# Designing a nanobody against a dinitrogenase iron-molybdenum cofactor biosynthesis protein

The target, from a Syntrophomonadaceae bacterium: MSKIAVCAAGESLNSTVDGRFGRCAYLILWDEDNKSFKSIPNEAAQRAHGSGTSTAQLLVSEGVKSLLVGRIGPKAFEVMNKGGIKVYQAEEGQSVQMVLDACLQGDLEEILKPNN

The starting nanobody, numbered sequentially along its chain: EVQLQASGGGLVQAGGSLRLSCAASRSFLDFYLTGWYRQAPGKQRELVASIALFGSTKYPDSVKGRFAISRDNAENTVYLQMNSLKPEDTAVYYCNTKSFDGREFWGQGTQVTVSS

Modelled complex:
């Protein structure tokens, strides 16, 4: 299944894109095949260490193919790369709806290296 | 396959308003982008409003602030509210939708004529 993930400050599509990967409050997953979304609280965000890597492993296990994020560090990016997840630039503070629409239209730039 | 039927065109004096409707034979949620285009005689077809799957809208500067696109998912209908109409808005207006597999579908045009 093909899914798009967004790091968000809340659990709804009206929420804004949250800062660094691994520290966002929620992961919003859009399932293109089923035309549905779900919100997953990012429990790893409370960790002192390894939050980005733990969050990245969750996305791989969920079958995510695209991640929309403001900033992503080297370790998490490596997990995305190995897991076949493409990473796209989303501006912090934009709504999840706006960045999902932009992604579906091909308007977001792919991040090819860590940008934290 | 989708059938799109545009309506609501007509003759209006400058400064007036019209509301165009585009009824679809299936849900607009099956498409990532829906829009209104217009074509004046001797000119190329141009976008005047779009609404994306999650509700993001776009307008060119020539109509921004005067035109508003909206979607009624229960009625499978997209609207274009056109206010403060000018003679240069005279054109045939078409609705269009874009599916996730890259196909585009066009409705029949509806004529809008704005007299000075």
């Amino acid at each position: 299944m093909s899914k798009i993930a967004v790091c968000a400050a809340g659990e709804s599509l009206n929420s804004t894109v949250d800062g660094r990967f691994g520290r966002c409050a929620y992961l919003i997953l859009w399932d293109e095949d089923n035309k549905s979304f779900k919100s997953i609280p990012n429990e790893a965000a409370q960790r002192a260490h390894g939050s980005g890597t733990s969050t990245a492993q969750l996305l791989v296990s969920e079958g995510v193919k695209s991640l929309l994020v403001g900033r992503i560090g080297p370790k998490a990016f490596e997990v995305m790369n190995k897991g076949g997840i493409k990473v796209y630039q989303a501006e912090e503070g934009q709504s999840v709806q706006m960045v999902l629409d932009a992604c579906l239209q091909g308007d977001l730039e792919e991040i090819l290296k860590p940008n934290n | 396959e989708v059938q799109l039927q545009a309506s609501g065109g007509g003759l209006v004096q400058a400064g007036g308003s019209l509301r165009l409707s585009c009824a679809a034979s299936r849900s607009f949620l099956d498409f990532y982008l829906t829009g209104w285009y217009r074509q004046a005689p001797g000119k190329q077809r141009e976008l005047v409003a779009s609404i994306a799957l999650f509700g993001s809208t776009k307008y060119p500067d020539s109509v921004k602030g005067r035109f508003a696109i909206s979607r009624d998912n229960a009625e499978n209908t997209v609207y274009l509210q056109m206010n403060s109409l000018k003679p240069e808005d005279t054109a045939v207006y078409y609705c269009n939708t874009k599916s996730f597999d890259g196909r585009e579908f066009w409705g029949q045009g509806t004529q809008v004529t704005v007299s000075s």

All structures and outcomes here come from computation, not from experiment.

1. What does L53N+F54K, in the binder's CDR2 loop, do? Prediction: The mutant ranks far worse than the start, which remains the working design. Originally, L53 lies against target W30 and L104, while F54 nestles among target L13, W30, Q97, L100, D101 and L104. With both replaced, no reliable complex emerges. Polar and charged side chains probably suit this largely hydrophobic patch poorly, though the two effects cannot be separated.

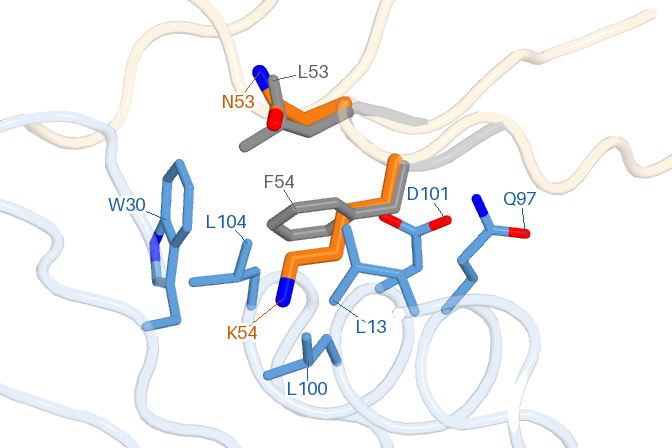
L53N+F54K overlaid on the earlier pose, with old side chains gray, new ones orange and target residues, including W30 and L104, blue. Here and below, any dashes link polar atoms that lie close in one sampled model; the text goes by what most predictions agree on, which may be fewer bonds.

2. How does F54R fare alone? Prediction: It scores far below the working design, and the binder has no dependable placement. Arginine puts a flexible, charged chain where a ring meets target L13, W30 and L100, which suggests that this spot needs a nonpolar partner.

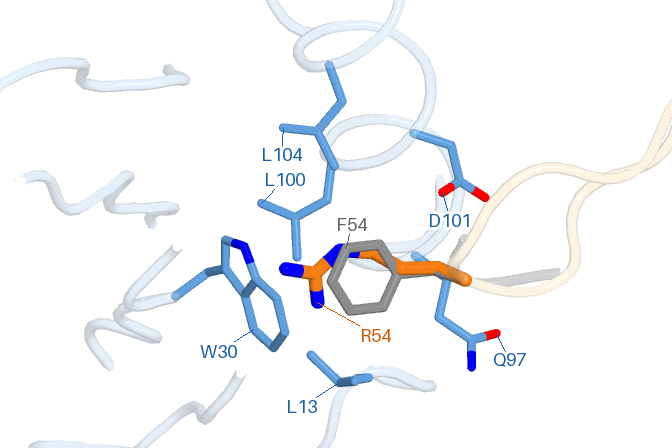
F54R overlaid on the earlier pose, near target L13, W30, L100 and L104.

3. What follows from G55K+S56T in CDR2? Prediction: The pair is helpful and enters the working design. Before and after, both binder positions form backbone hydrogen bonds to D101 on a target helix, and threonine preserves serine's side-chain hydrogen bond and packing there. These unchanged contacts do not explain the gain, and neither change can take sole credit.

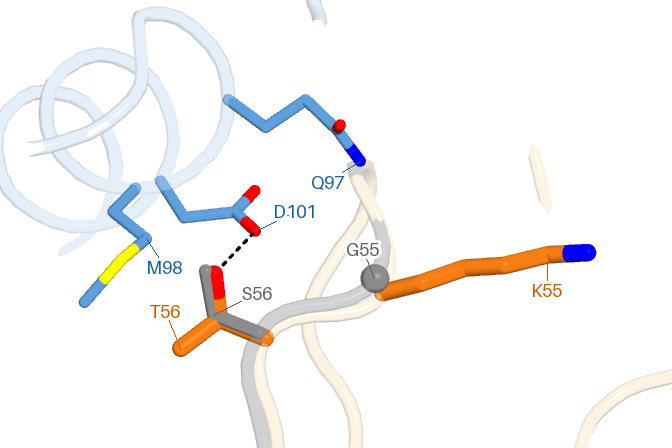
G55K+S56T beside target Q97, M98 and D101.

4. What is the effect of L53F? Prediction: The calculation favors it, so F53 is carried forward. The ring keeps leucine's contact with target W30 but trades target L104 for K35, and the backbone bond to target D101 persists. Target K35 also gains packing from binder F100 while losing its salt bridge to binder D30. Aromatic packing along the lysine's hydrocarbon stem may outweigh that loss.

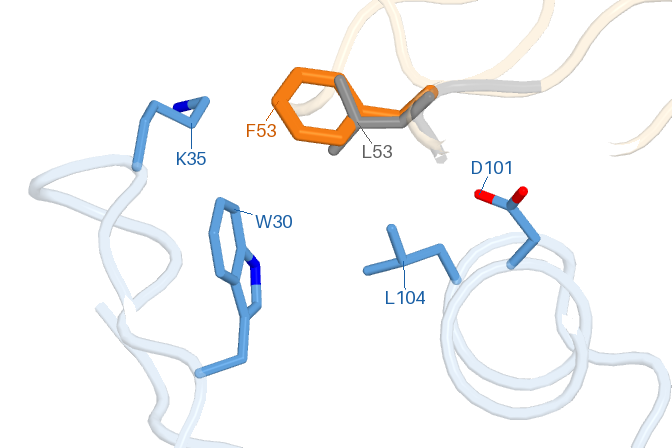
L53F with target W30, K35, D101 and L104.

5. How does L33T+F100Y, spanning CDR1 and CDR3, compare? Prediction: This mutant ranks much worse. Binder L33 rests against target Q105, which the shorter threonine hardly reaches. Binder F100 touches target E32, K35 and L104, whereas tyrosine retains only L104, and binder F53 also parts from K35. Thinner packing at both sites is a likely cause.

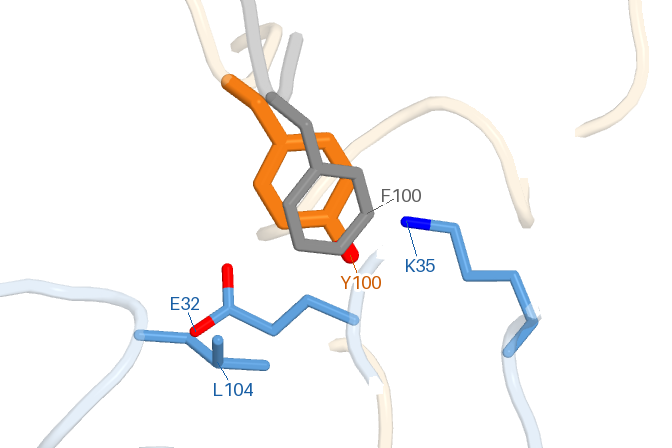
The F100Y change with target E32, K35 and L104.

6. What if F100Y is paired with a different CDR1 change, as Y32R+F100Y? Prediction: The combination is strongly disfavored. Binder Y32 leans on target L104 and Q105; arginine keeps L104 and hydrogen-bonds to its backbone, but gives up Q105. Binder Y100 holds target E32 and K35, yet neither it nor binder F54 now packs against L104. New contacts from binder A52 and T56 to target Q105 apparently cannot replace the aromatic cover on that leucine.

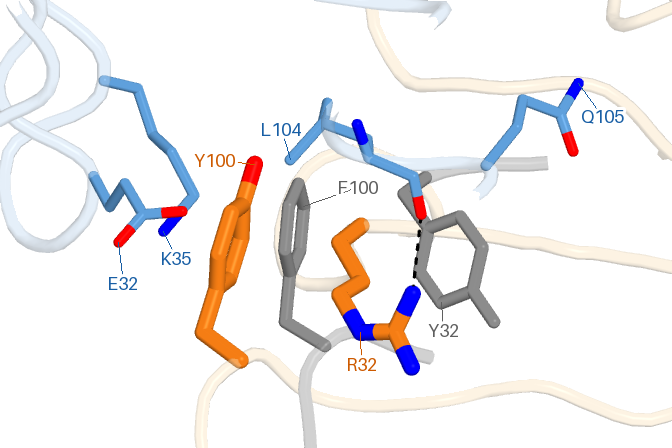
Y32R+F100Y near target E32, K35, L104 and Q105.

7. Where does A52V+F54T land? Prediction: It scores far below the working design. Binder A52 sits against target D101, and F54 fills the neighboring hydrophobic patch, but the mutant yields no trustworthy arrangement. Valine may crowd the helix, small polar threonine may leave the patch uncovered, or both.

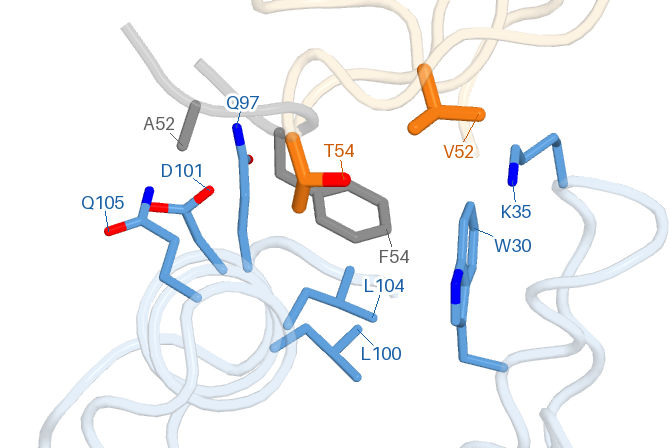
A52V+F54T with target W30, Q97, L100, D101 and L104.

8. What happens with F54L? Prediction: The mutant ranks worse. Leucine keeps most of the ring's partners and adds a backbone hydrogen bond to target Q97, but misses target L104. Binder Y32 also loses L104, and binder K55 loses its backbone bond to target D101. Hydrophobic character alone seems insufficient without phenylalanine's size and shape.

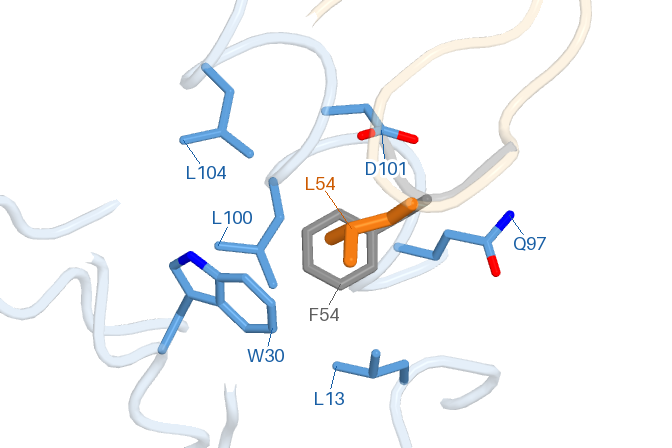
F54L among target L13, W30, Q97, L100, D101 and L104.

9. How does Y32R+T56K affect the complex? Prediction: It is expected to destabilize the complex greatly, and no binding position can be assigned with confidence. In the working design, Y32 covers target L104 and Q105, and the T56 hydroxyl bonds to target D101. Lysine complements that aspartate in charge but may be too long to reproduce the geometry; the arginine could also be responsible.

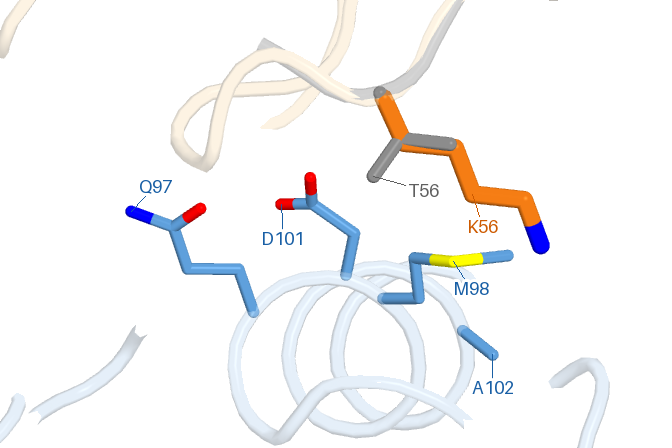
The T56K change overlaid on the earlier pose, near target Q97, M98, D101 and A102.

10. What does F100Y do by itself? Prediction: The change is harmful. Tyrosine stays on target L104 but leaves target E32 and K35, and binder F53 loses K35 too. The added hydroxyl appears to disturb how the rings settle. The penalty is milder than in mutants 5 and 6, suggesting that their CDR1 changes add costs of their own.

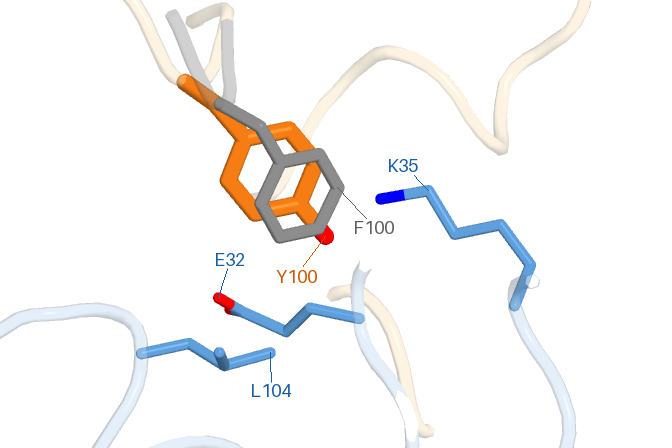
F100Y beside target E32, K35 and L104.

11. What comes of A52G in CDR2? Prediction: This mutant scores above the working design and replaces it. Alanine packs against target D101, whereas glycine only grazes D101 and Q105. Meanwhile, binder K58 gains a hydrogen bond to target Q105. Removing the methyl group may give the loop room or flexibility to fit the helix better.

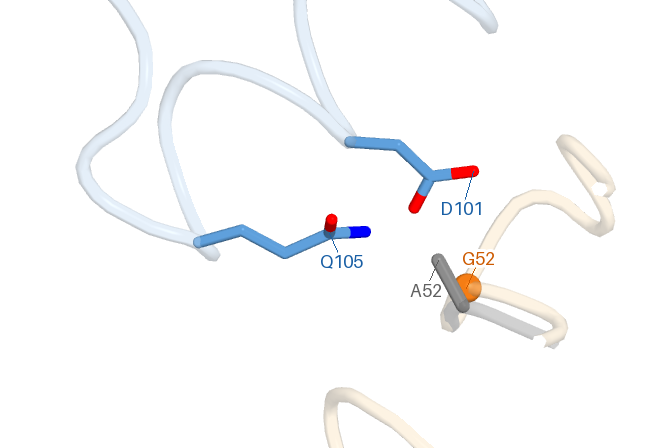
A52G with target D101 and Q105.

12. How does F54R behave in the current working design? Prediction: It again ranks far worse. The binder adopts a different pose, in which R54 lies against target D107 and forms a backbone hydrogen bond to it. None of phenylalanine's contacts survives at this position, consistent with a charge being unwelcome in the hydrophobic patch.

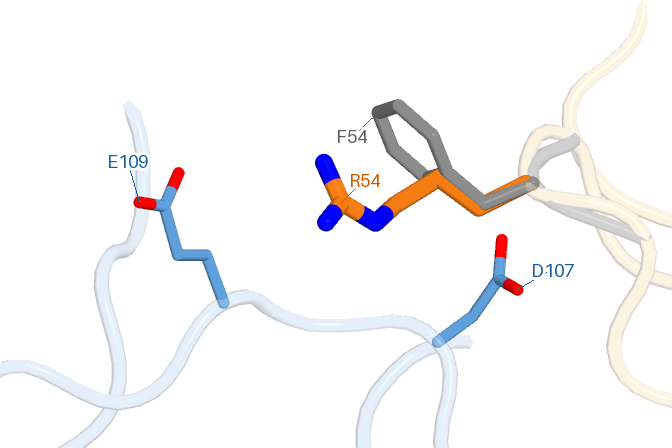
F54R near target D107 and E109, with the old binder overlaid on the mutant's pose.

13. What is the result of F53W+F54Y? Prediction: The calculation strongly disfavors it. Binder W53 keeps the same partners as F53, target W30, K35 and D101. Binder Y54 gains a hydrogen bond to target W30 but stops packing against D101 and L104. The contacts point toward position 54, although this pair cannot establish that.

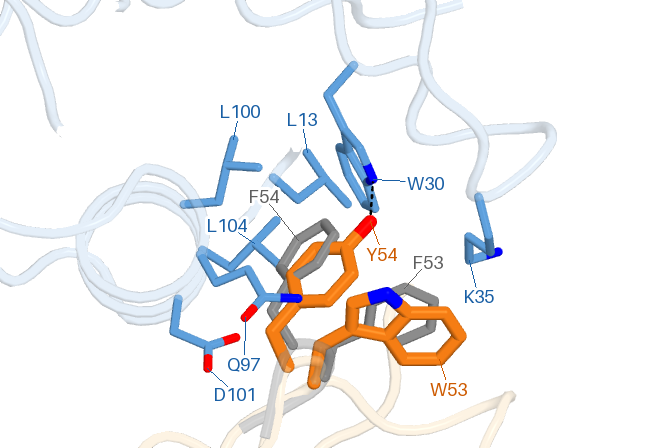
F53W+F54Y with target L13, W30, K35, D101 and L104.

14. And what about F54Y alone? Prediction: It scores far below the working design. Tyrosine makes the same exchange, bonding to target W30 while giving up packing on target D101 and L104. One hydroxyl is thus enough for a large penalty, probably because it displaces the ring from a close fit. The effect of F53W alone remains unknown.

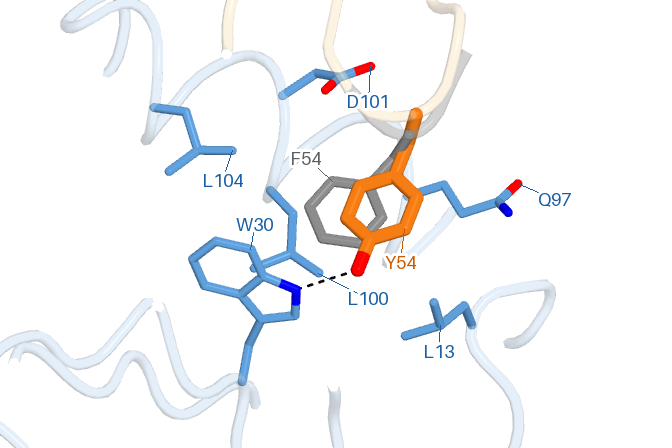
F54Y among target L13, W30, Q97, L100, D101 and L104.

15. How does Y32I+F54V turn out? Prediction: The pair is very harmful. Isoleucine keeps target L104 but not Q105, and valine contacts only target Q97 and D101, abandoning the hydrophobic residues. Binder F53 picks up target L104 and binder T56 bonds to the Q97 backbone, but binder F100 loses L104 and binder K58 loses Q105. The smaller, branched side chains seem unable to cover the surface that the rings do.

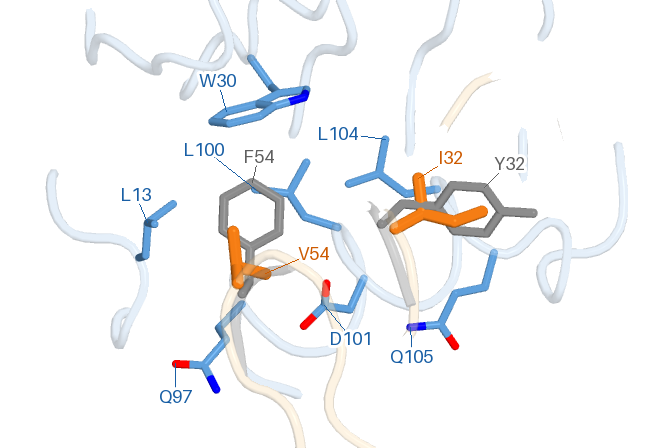
Y32I+F54V with target W30, Q97, D101, L104 and Q105.

16. What does F100S do in CDR3? Prediction: The mutant ranks worse and is not kept. Where phenylalanine spans target E32, K35 and L104, serine merely brushes E32, and the bond from binder K58 to target Q105 disappears. Together with F100Y, this suggests a preference for a large side chain without a polar tip.

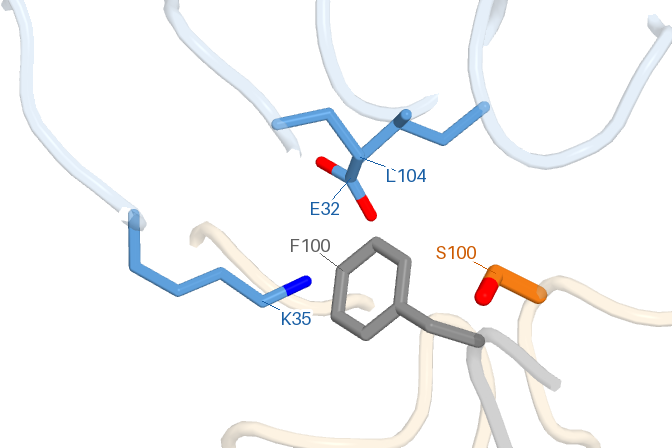
F100S beside target E32, K35 and L104.

The best design is mutant 11, which carries A52G+L53F+G55K+S56T and ranks far better than the start in the calculation.

Its sequence: EVQLQASGGGLVQAGGSLRLSCAASRSFLDFYLTGWYRQAPGKQRELVASIGFFKTTKYPDSVKGRFAISRDNAENTVYLQMNSLKPEDTAVYYCNTKSFDGREFWGQGTQVTVSS

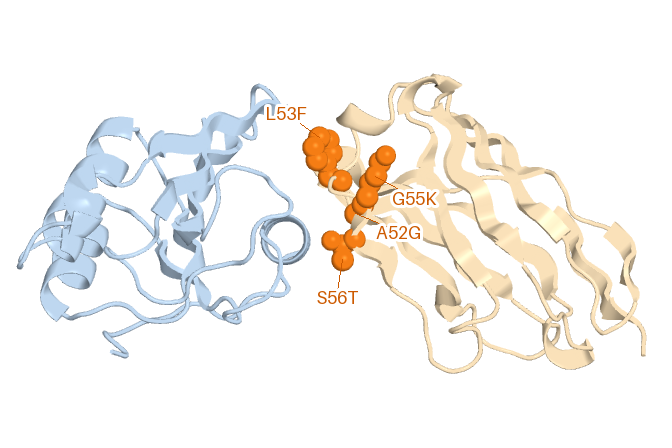
The final complex, with the target pale blue, the binder pale orange and side chains that differ from the start as orange spheres.

The predictions favor a binder whose CDR2 covers the hydrophobic patch where target L13 and W30 meet the helix bearing L100 and L104. Binder position 54 is central and does best as phenylalanine: leucine falls short, and tyrosine and arginine fall far short. Beside it, phenylalanine is preferred to leucine at binder position 53, where it reaches target W30 and K35.

The modelled polar anchor is target D101, which takes hydrogen bonds from the binder backbone at positions 53 to 56 and from the T56 hydroxyl. Glycine is favored at binder position 52, and K55 and T56 are favored as a pair. Binder K58, never itself varied, adds a hydrogen bond to target Q105 and a salt bridge to target D107.

Around this core, the predictions favor keeping binder F100 against target E32, K35 and L104. They also support keeping binder Y32 and L33 near target Q105, though these are changed only in combination with other positions. They argue against shrinking the rings at binder positions 54 and 100, adding a hydroxyl to either, or placing a charge in the hydrophobic patch, even when a new hydrogen bond comes in return.